Interviewer: The target is the bacterial DNA sulfur modification protein DndE: MSDLPSPPSPESQESLTTENLNTEDSPIDRIRLSSQAKNQLIKLKRITNIEHWNVLCRWAFCRSLAEPHKPAPYNPPADSNLEMTWETFAGELGEILLLALIYRCHKDGLPTDPETLKQQFRLHLHRGIGYLAAEYEVKKLTHFIQLVFRENKDTD

The starting minibinder is: MKKFSKKELREAKRQARKAIKDMEKYFKKQGYSKKKLKKIRKMFEKLFLDFVKSYEEVLEKKD

In silico complex, binder last:
């Protein structure tokens, strides 16, 4: 039985029909950025002329997922006023973005329970924002898409 | 800043398709149906195209 008697999360008994990984109910509800990440996004917004925070955050998240090294475990502070819901972040892409996160956790040897997904999402999002901000200051944009979409498989 | 060449876009698209195949294999092993896997592939293609379109718009506005 679950020791967390919350009506909206009966996950230990409700994996009944198809997949153990239910992507329709994202475990990530709200996304609040650190002050450092907000400042980096302000810079990126000016450089790229992309108006919406969620677009830049999706770029950043995907950039971090493409990086072969696991993100360092740290807890980015939620100390800025920049906050969005998962739905705002993901738009119509929520299912594929969540599945990509689940797959990345699997590749990193991590469990894929909701709490792990929440933590790893924050790590990847913040790391990606840092990568984009650093690359815009040092390198031209032409290499950016190649970094995001390069093959990230170290196979056997 | 210049737009990606057709060759660069083709290679990036090819690499993105390879990445999704590994992900599809993983979810197939987790029990996802063929219908769900097809949906996943379509959503990934939409993500890729949205990303390329957004980036090209940035390049056009800059130059």

Designer: Every structure and outcome here is computed, and none is measured.

Interviewer: The first round makes F27V, M43R and K61E. Do they raise, lower or preserve predicted binding?

Designer: They lower it sharply, leaving no reliable placement. In the starting binder, first-helix Phe27 rests against target Leu99, Ile102 and Tyr103. On the second helix, Met43 meets target Glu95 and Ile96, and Lys61 meets target Asn49. Shrinking one hydrophobic side chain and charging another could both hurt.

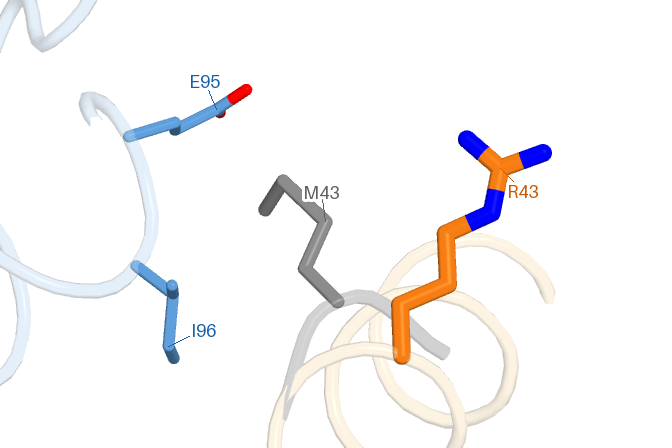
M43R laid onto the earlier pose near target Glu95 and Ile96, with the old side chain gray, the new one orange and target residues blue. Here and below, any dashes link polar atoms that lie close in one sampled model; the description keeps to bonds found in a majority of the models.

Interviewer: Might E8S, Y26F and F51M be expected to bind more poorly?

Designer: Yes, poorer binding is expected. On the first helix, position 8 loses a faint contact, while Phe26 still meets target Tyr103 and His106. Second-helix Phe51 lay among target Trp59, Phe144, Ile145, Val148 and Phe149; methionine reaches only Cys62, making it the likeliest culprit. Binder Lys36 also loses its salt bridge to target Glu95.

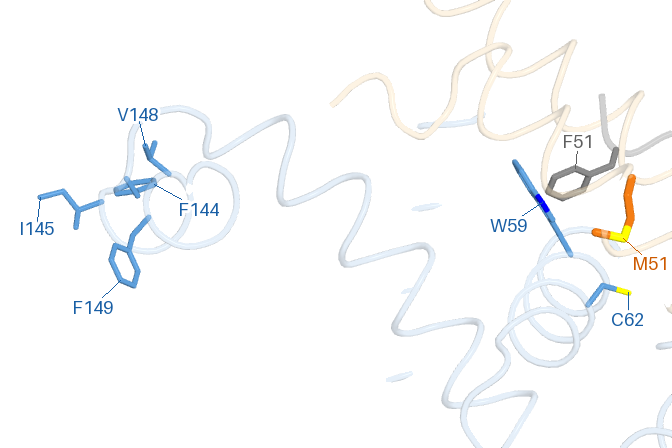
F51M with target Trp59, Cys62, Phe144 and Phe149.

Interviewer: Say we engineer Y32N, K46H and Y55L into the incumbent. Gain, loss or no real change?

Designer: A large predicted loss, with no dependable pose. Tyr32, in the binder's connecting loop, covered target Glu19 and Leu99. On the second helix, Lys46 paired with target Glu92, and Tyr55 touched target Leu141 and Ile145 while hydrogen bonding to Thr142's backbone. Leucine's side chain cannot hydrogen bond, and histidine is mostly uncharged.

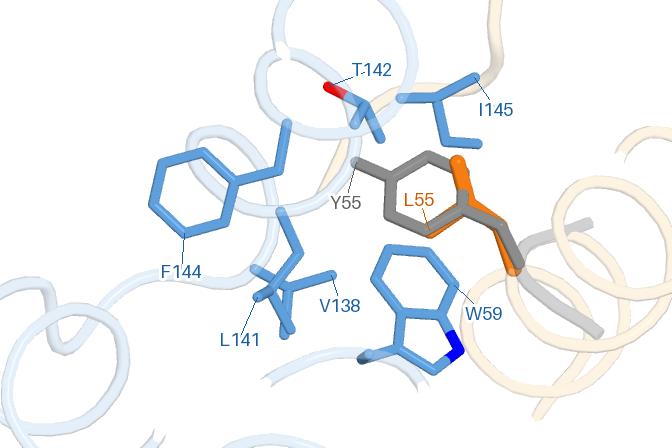
Y55L with target Leu141, Thr142 and Ile145.

Interviewer: Is the Y26P, F44V, K61T variant predicted to bind more strongly?

Designer: No, far more weakly, and its position is uncertain. Proline removes the ring facing target Tyr103 and His106 and probably disrupts the first helix. The second-helix edits shorten the side chains reaching target Ile96 and Asn49.

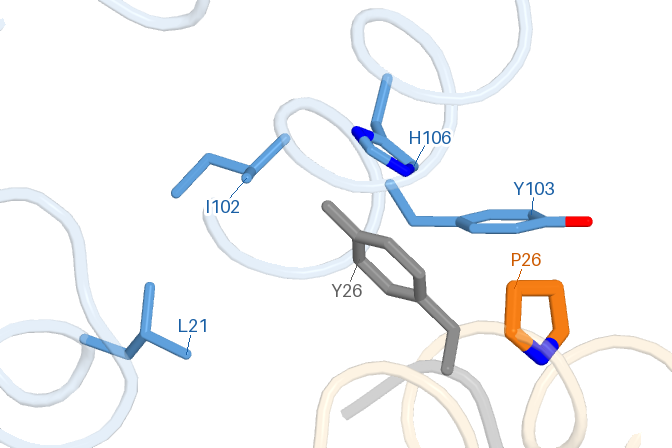
Y26P with target Tyr103 and His106.

Interviewer: With K2R, K46Y and F48Y, does the binder hold on as well as before?

Designer: No, much less well in the model. Position 2, near the binder's tip, stays uninvolved. Tyr46 gives up the salt bridge to target Glu92 and merely grazes Leu93, while the second-helix ring at 48 moves from target Phe149 to Ile145. The lost charge pair may matter.

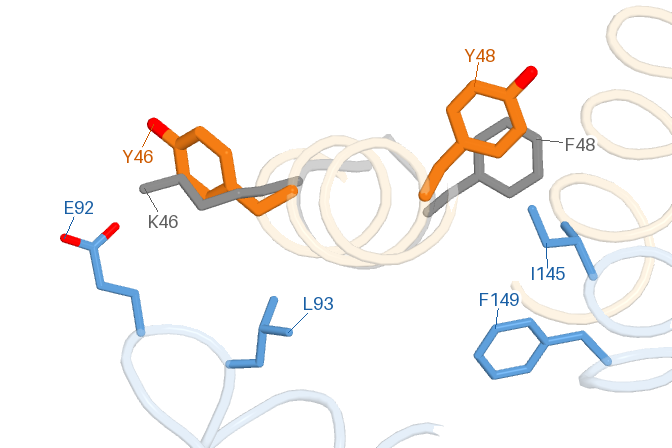
F48Y and K46Y with target Glu92, Leu93, Ile145 and Phe149.

Interviewer: Do E8M, S33N and F51P raise, lower or preserve binding?

Designer: They greatly lower predicted binding, and no trustworthy pose emerges. Binder Glu8 and loop residue Ser33 had little or no contact. I suspect Pro51, which removes the ring from the target's hydrophobic pocket and strains the second helix.

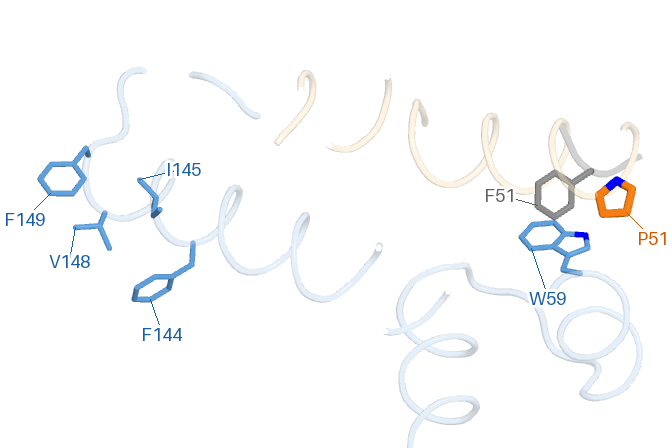
F51P with target Trp59, Phe144, Ile145 and Phe149.

Interviewer: Might E8F, L47V and F51Y bind more poorly?

Designer: Yes, much poorer binding is expected, without a convincing placement. Binder Glu8 only brushed target Gln146, but second-helix Leu47 reached target Leu93 and Leu97, which valine may fall short of. Tyr51 would bring a hydroxyl into a nonpolar pocket.

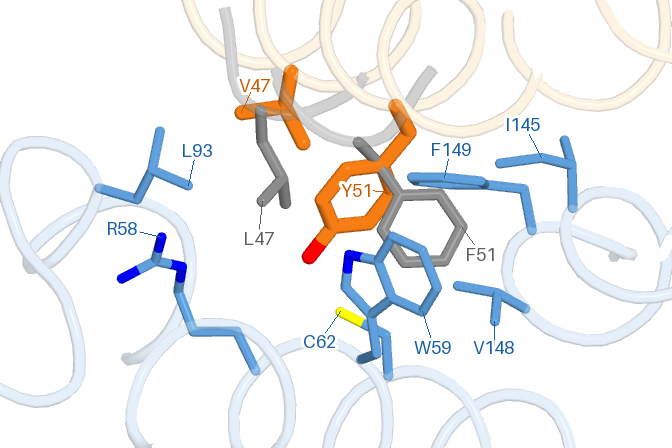
F51Y and L47V with target Trp59, Leu93 and Phe149.

Interviewer: Say we introduce D22K and K36R. Gain, loss or no real change?

Designer: A predicted gain, so this becomes the incumbent. First-helix Asp22 hardly reached target Tyr103, whereas lysine forms a salt bridge with target Glu151. Second-helix Arg36 keeps the bridge to target Glu95 and adds a hydrogen bond to Glu19's backbone. Both suit their acidic neighbours, so the credit can't be divided.

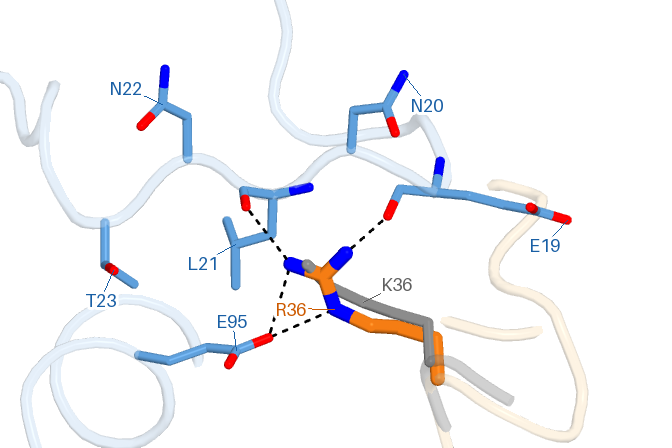
K36R with target Glu19 and Glu95.

Interviewer: Is the S33R, F48I, Y55A variant predicted to bind more strongly?

Designer: No, more weakly. Binder Arg33 gains a salt bridge to target Glu19, but Ile48 loses target Phe149. Ala55 gives up tyrosine's packing and backbone hydrogen bond at target Leu141 and only skims Trp59 and Ile145. The new bridge apparently cannot repay the missing rings.

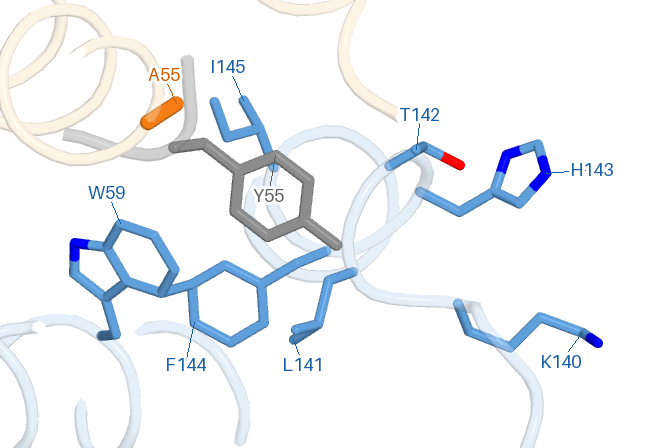
Y55A with target Trp59, Leu141 and Ile145.

Interviewer: With K22E and M23I, does it hold on as well?

Designer: No, it is modelled to hold less well. Binder Glu22 hydrogen bonds to target Tyr103 but sits near the like charge of Glu151, formerly a partner. Next door, Met23 spanned target Leu99, Ala100 and Tyr103; shorter isoleucine keeps only Tyr103. Binder Phe27 also slips off that tyrosine.

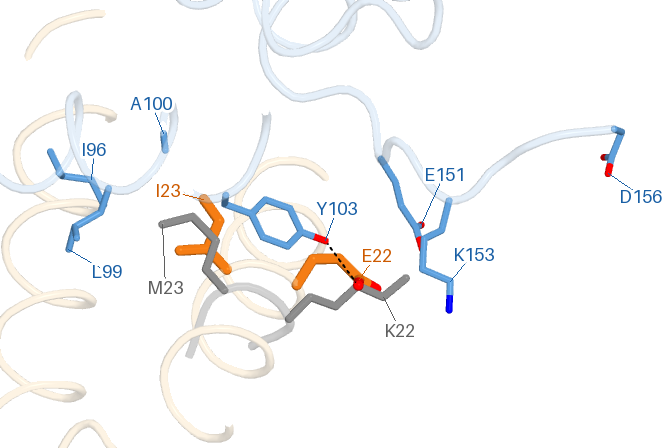
K22E and M23I with target Leu99, Ala100, Tyr103 and Glu151.

Interviewer: What do Y32F, I40V and E57K do to binding?

Designer: They are predicted to raise it, and all three carry forward. Binder Phe32 keeps target Leu99 and adds Leu21, nonpolar neighbours that may suit a ring without a hydroxyl. On the second helix, Val40 still meets target Leu99, and position 57 has no lasting contact before or after. No edit is isolated.

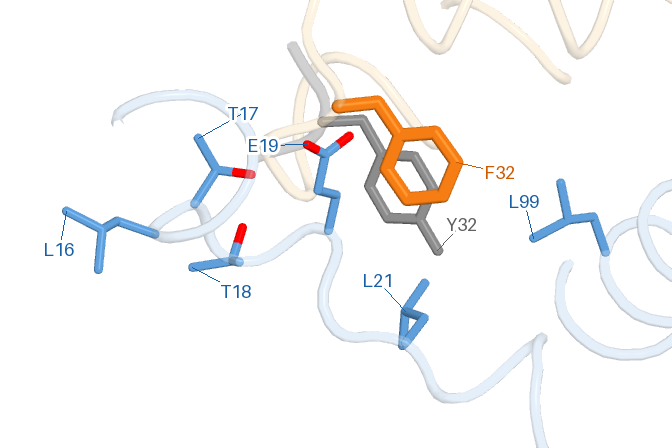
Y32F with target Leu21 and Leu99.

Interviewer: Might F4W, F27L and R36A bind more poorly?

Designer: Yes, far more poorly by prediction, with the pose unresolved. Phe4, in the binder's opening loop, touched target Ile145, where tryptophan is bulkier. Leu27 offers less surface to the patch around target Leu99, and Ala36 cannot keep arginine's bonds to target Thr23 and Glu95.

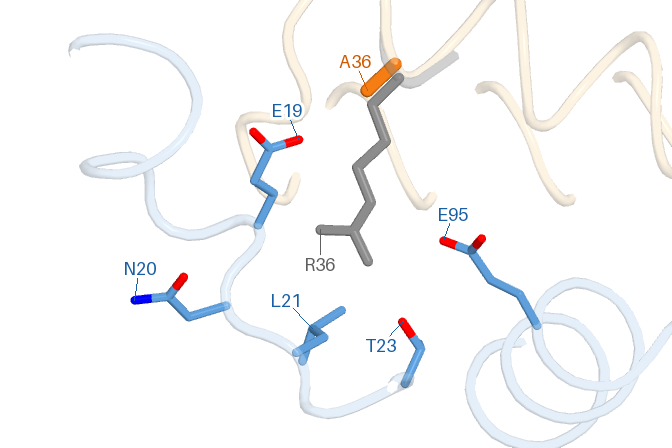
R36A laid onto the earlier pose near target Thr23 and Glu95.

Interviewer: Say we engineer in F51D, S54W and Y55M. Gain, loss or neither?

Designer: A large computed loss, and the binder shifts. Asp51 puts a charge by the hydrophobic pocket and retains only target Phe144. Trp54 just brushes target Ile50, where serine sat against Trp59. Met55 still meets target Trp59 and Leu141, but binder Asp50 loses its bridge to target Arg58.

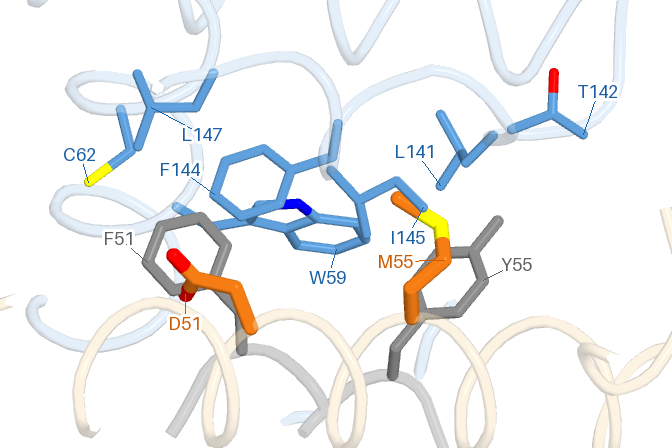
Y55M and F51D with target Trp59, Leu141 and Phe144.

Interviewer: Is the R14K, D50E variant predicted to bind more strongly?

Designer: No, it appears comparable, and the incumbent stays. First-helix position 14 makes no stable contact either way. Second-helix Glu50 loses touch with target Leu93 but keeps the bridge to Arg58, so either acid seems to serve.

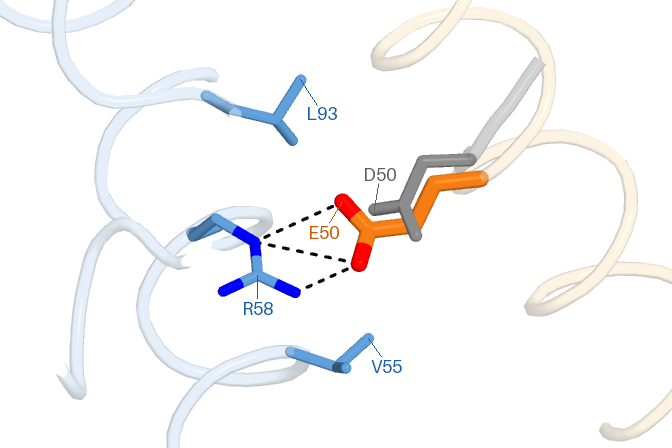
D50E with target Val55, Arg58 and Leu93.

Interviewer: With F27W, Q30S and F51L, does it still hold on as well?

Designer: No, far less well in the prediction. Binder Trp27 keeps target Leu99 and Ile102 but loses Leu21 and Tyr103. First-helix Ser30 drops a marginal contact with target Thr18. Leu51 loses target Cys62, Ile145 and Val148, suggesting that hydrophobicity without the right shape is insufficient.

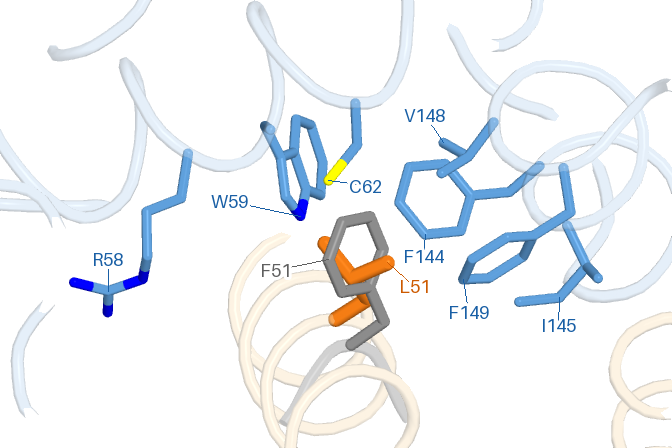
F51L with target Trp59, Cys62, Ile145 and Val148.

Interviewer: Do I20F, D50E and K62M raise, lower or preserve binding?

Designer: They raise predicted binding, giving a new incumbent. First-helix Phe20 reaches target Ile96, which isoleucine did not. Binder Glu50 keeps target Arg58 and trades Leu93 for Val55. Near the second helix's end, Met62 lightly meets target Val138 and Thr142, where lysine had no firm contact. Since D50E made little difference alongside R14K, Phe20 is a plausible contributor.

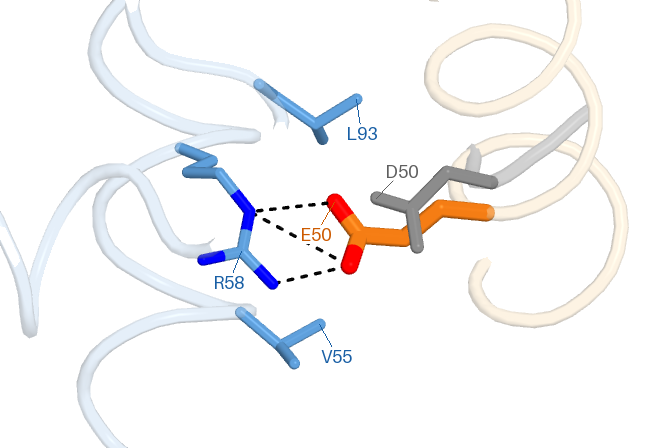
D50E with target Val55, Arg58 and Leu93.

Interviewer: Might R36E and M62V bind more poorly?

Designer: Yes, much poorer binding is expected, with no credible pose. Binder Met62 was only lightly engaged, so the likelier cause is Glu36, which replaces the salt bridge to target Glu95 with a like charge.

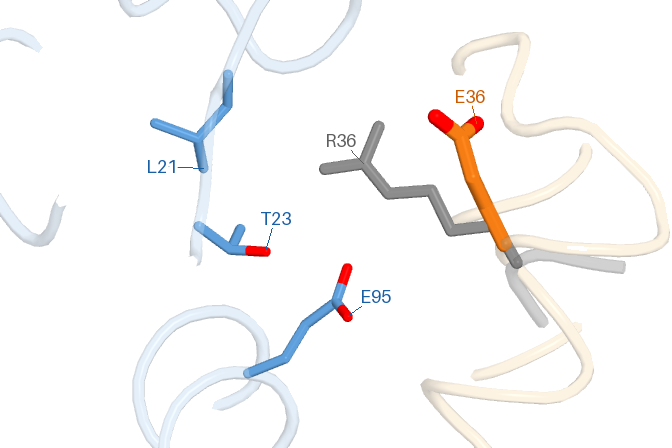
R36E laid onto the earlier pose near target Glu95.

Interviewer: Say we make F27Y and F44I. Gain, loss or no real change?

Designer: A predicted loss. Binder Tyr27 hydrogen bonds to the backbone of target Leu99 and Tyr103 but leaves Ile102. Ile44 still touches target Ile96, yet binder Phe20 and Met23 lose it. The added hydrogen bonds seem not to offset the looser packing.

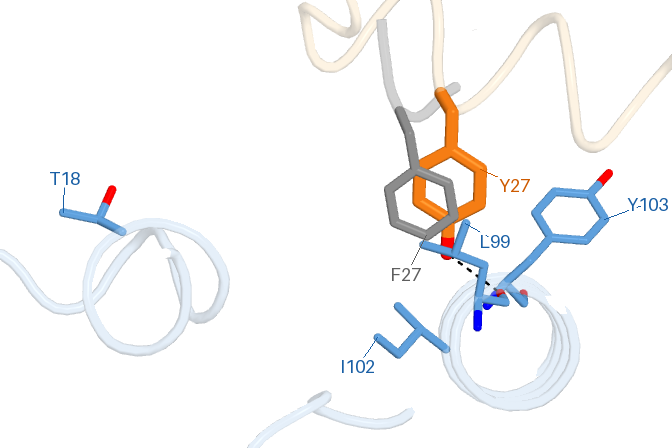
F27Y with target Leu99, Ile102 and Tyr103.

Interviewer: Which design comes out best, and what does this target want?

Designer: The one carrying I20F, D22K, Y32F, K36R, I40V, D50E, E57K and K62M. It has a confidently modelled interface and is predicted to bind far better than the start: MKKFSKKELREAKRQARKAFKKMEKYFKKQGFSKKRLKKVRKMFEKLFLEFVKSYEKVLEKMD

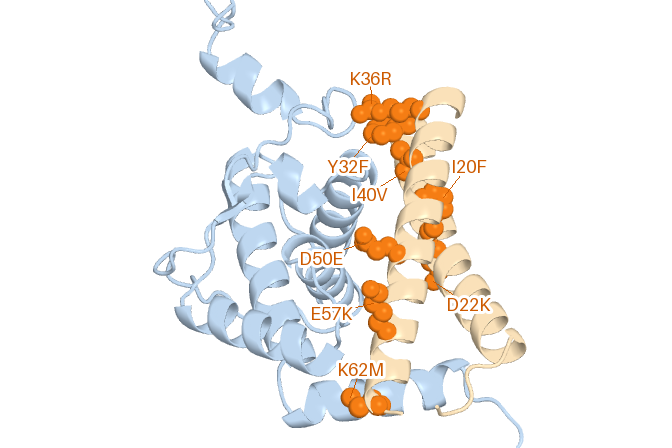
The final complex, with the target pale blue, the binder pale orange and side chains that differ from the start as orange spheres.

Designer: The predictions favor covering two hydrophobic patches. The target helix bearing Ile96, Leu99 and Tyr103 takes binder Phe20, Met23, Tyr26, Phe27, Phe32, Val40, Met43 and Phe44. The region around target Trp59 takes binder Phe51, Ser54, Tyr55 and Val58, with binder Leu47 against target Leu93 nearby.

They also favor complementary charges: binder Arg36 for target Glu95, Lys46 for target Glu92, and an acid at 50 for target Arg58. Binder Lys22 arrived with an improvement, though its bridge is absent from the final model.

Every variant replacing binder Phe27, Phe51 or Tyr55 fares worse, although always with other edits present. The predictions argue for keeping those rings and avoiding helical prolines, charges in the hydrophobic pocket, and acids facing the target's glutamates.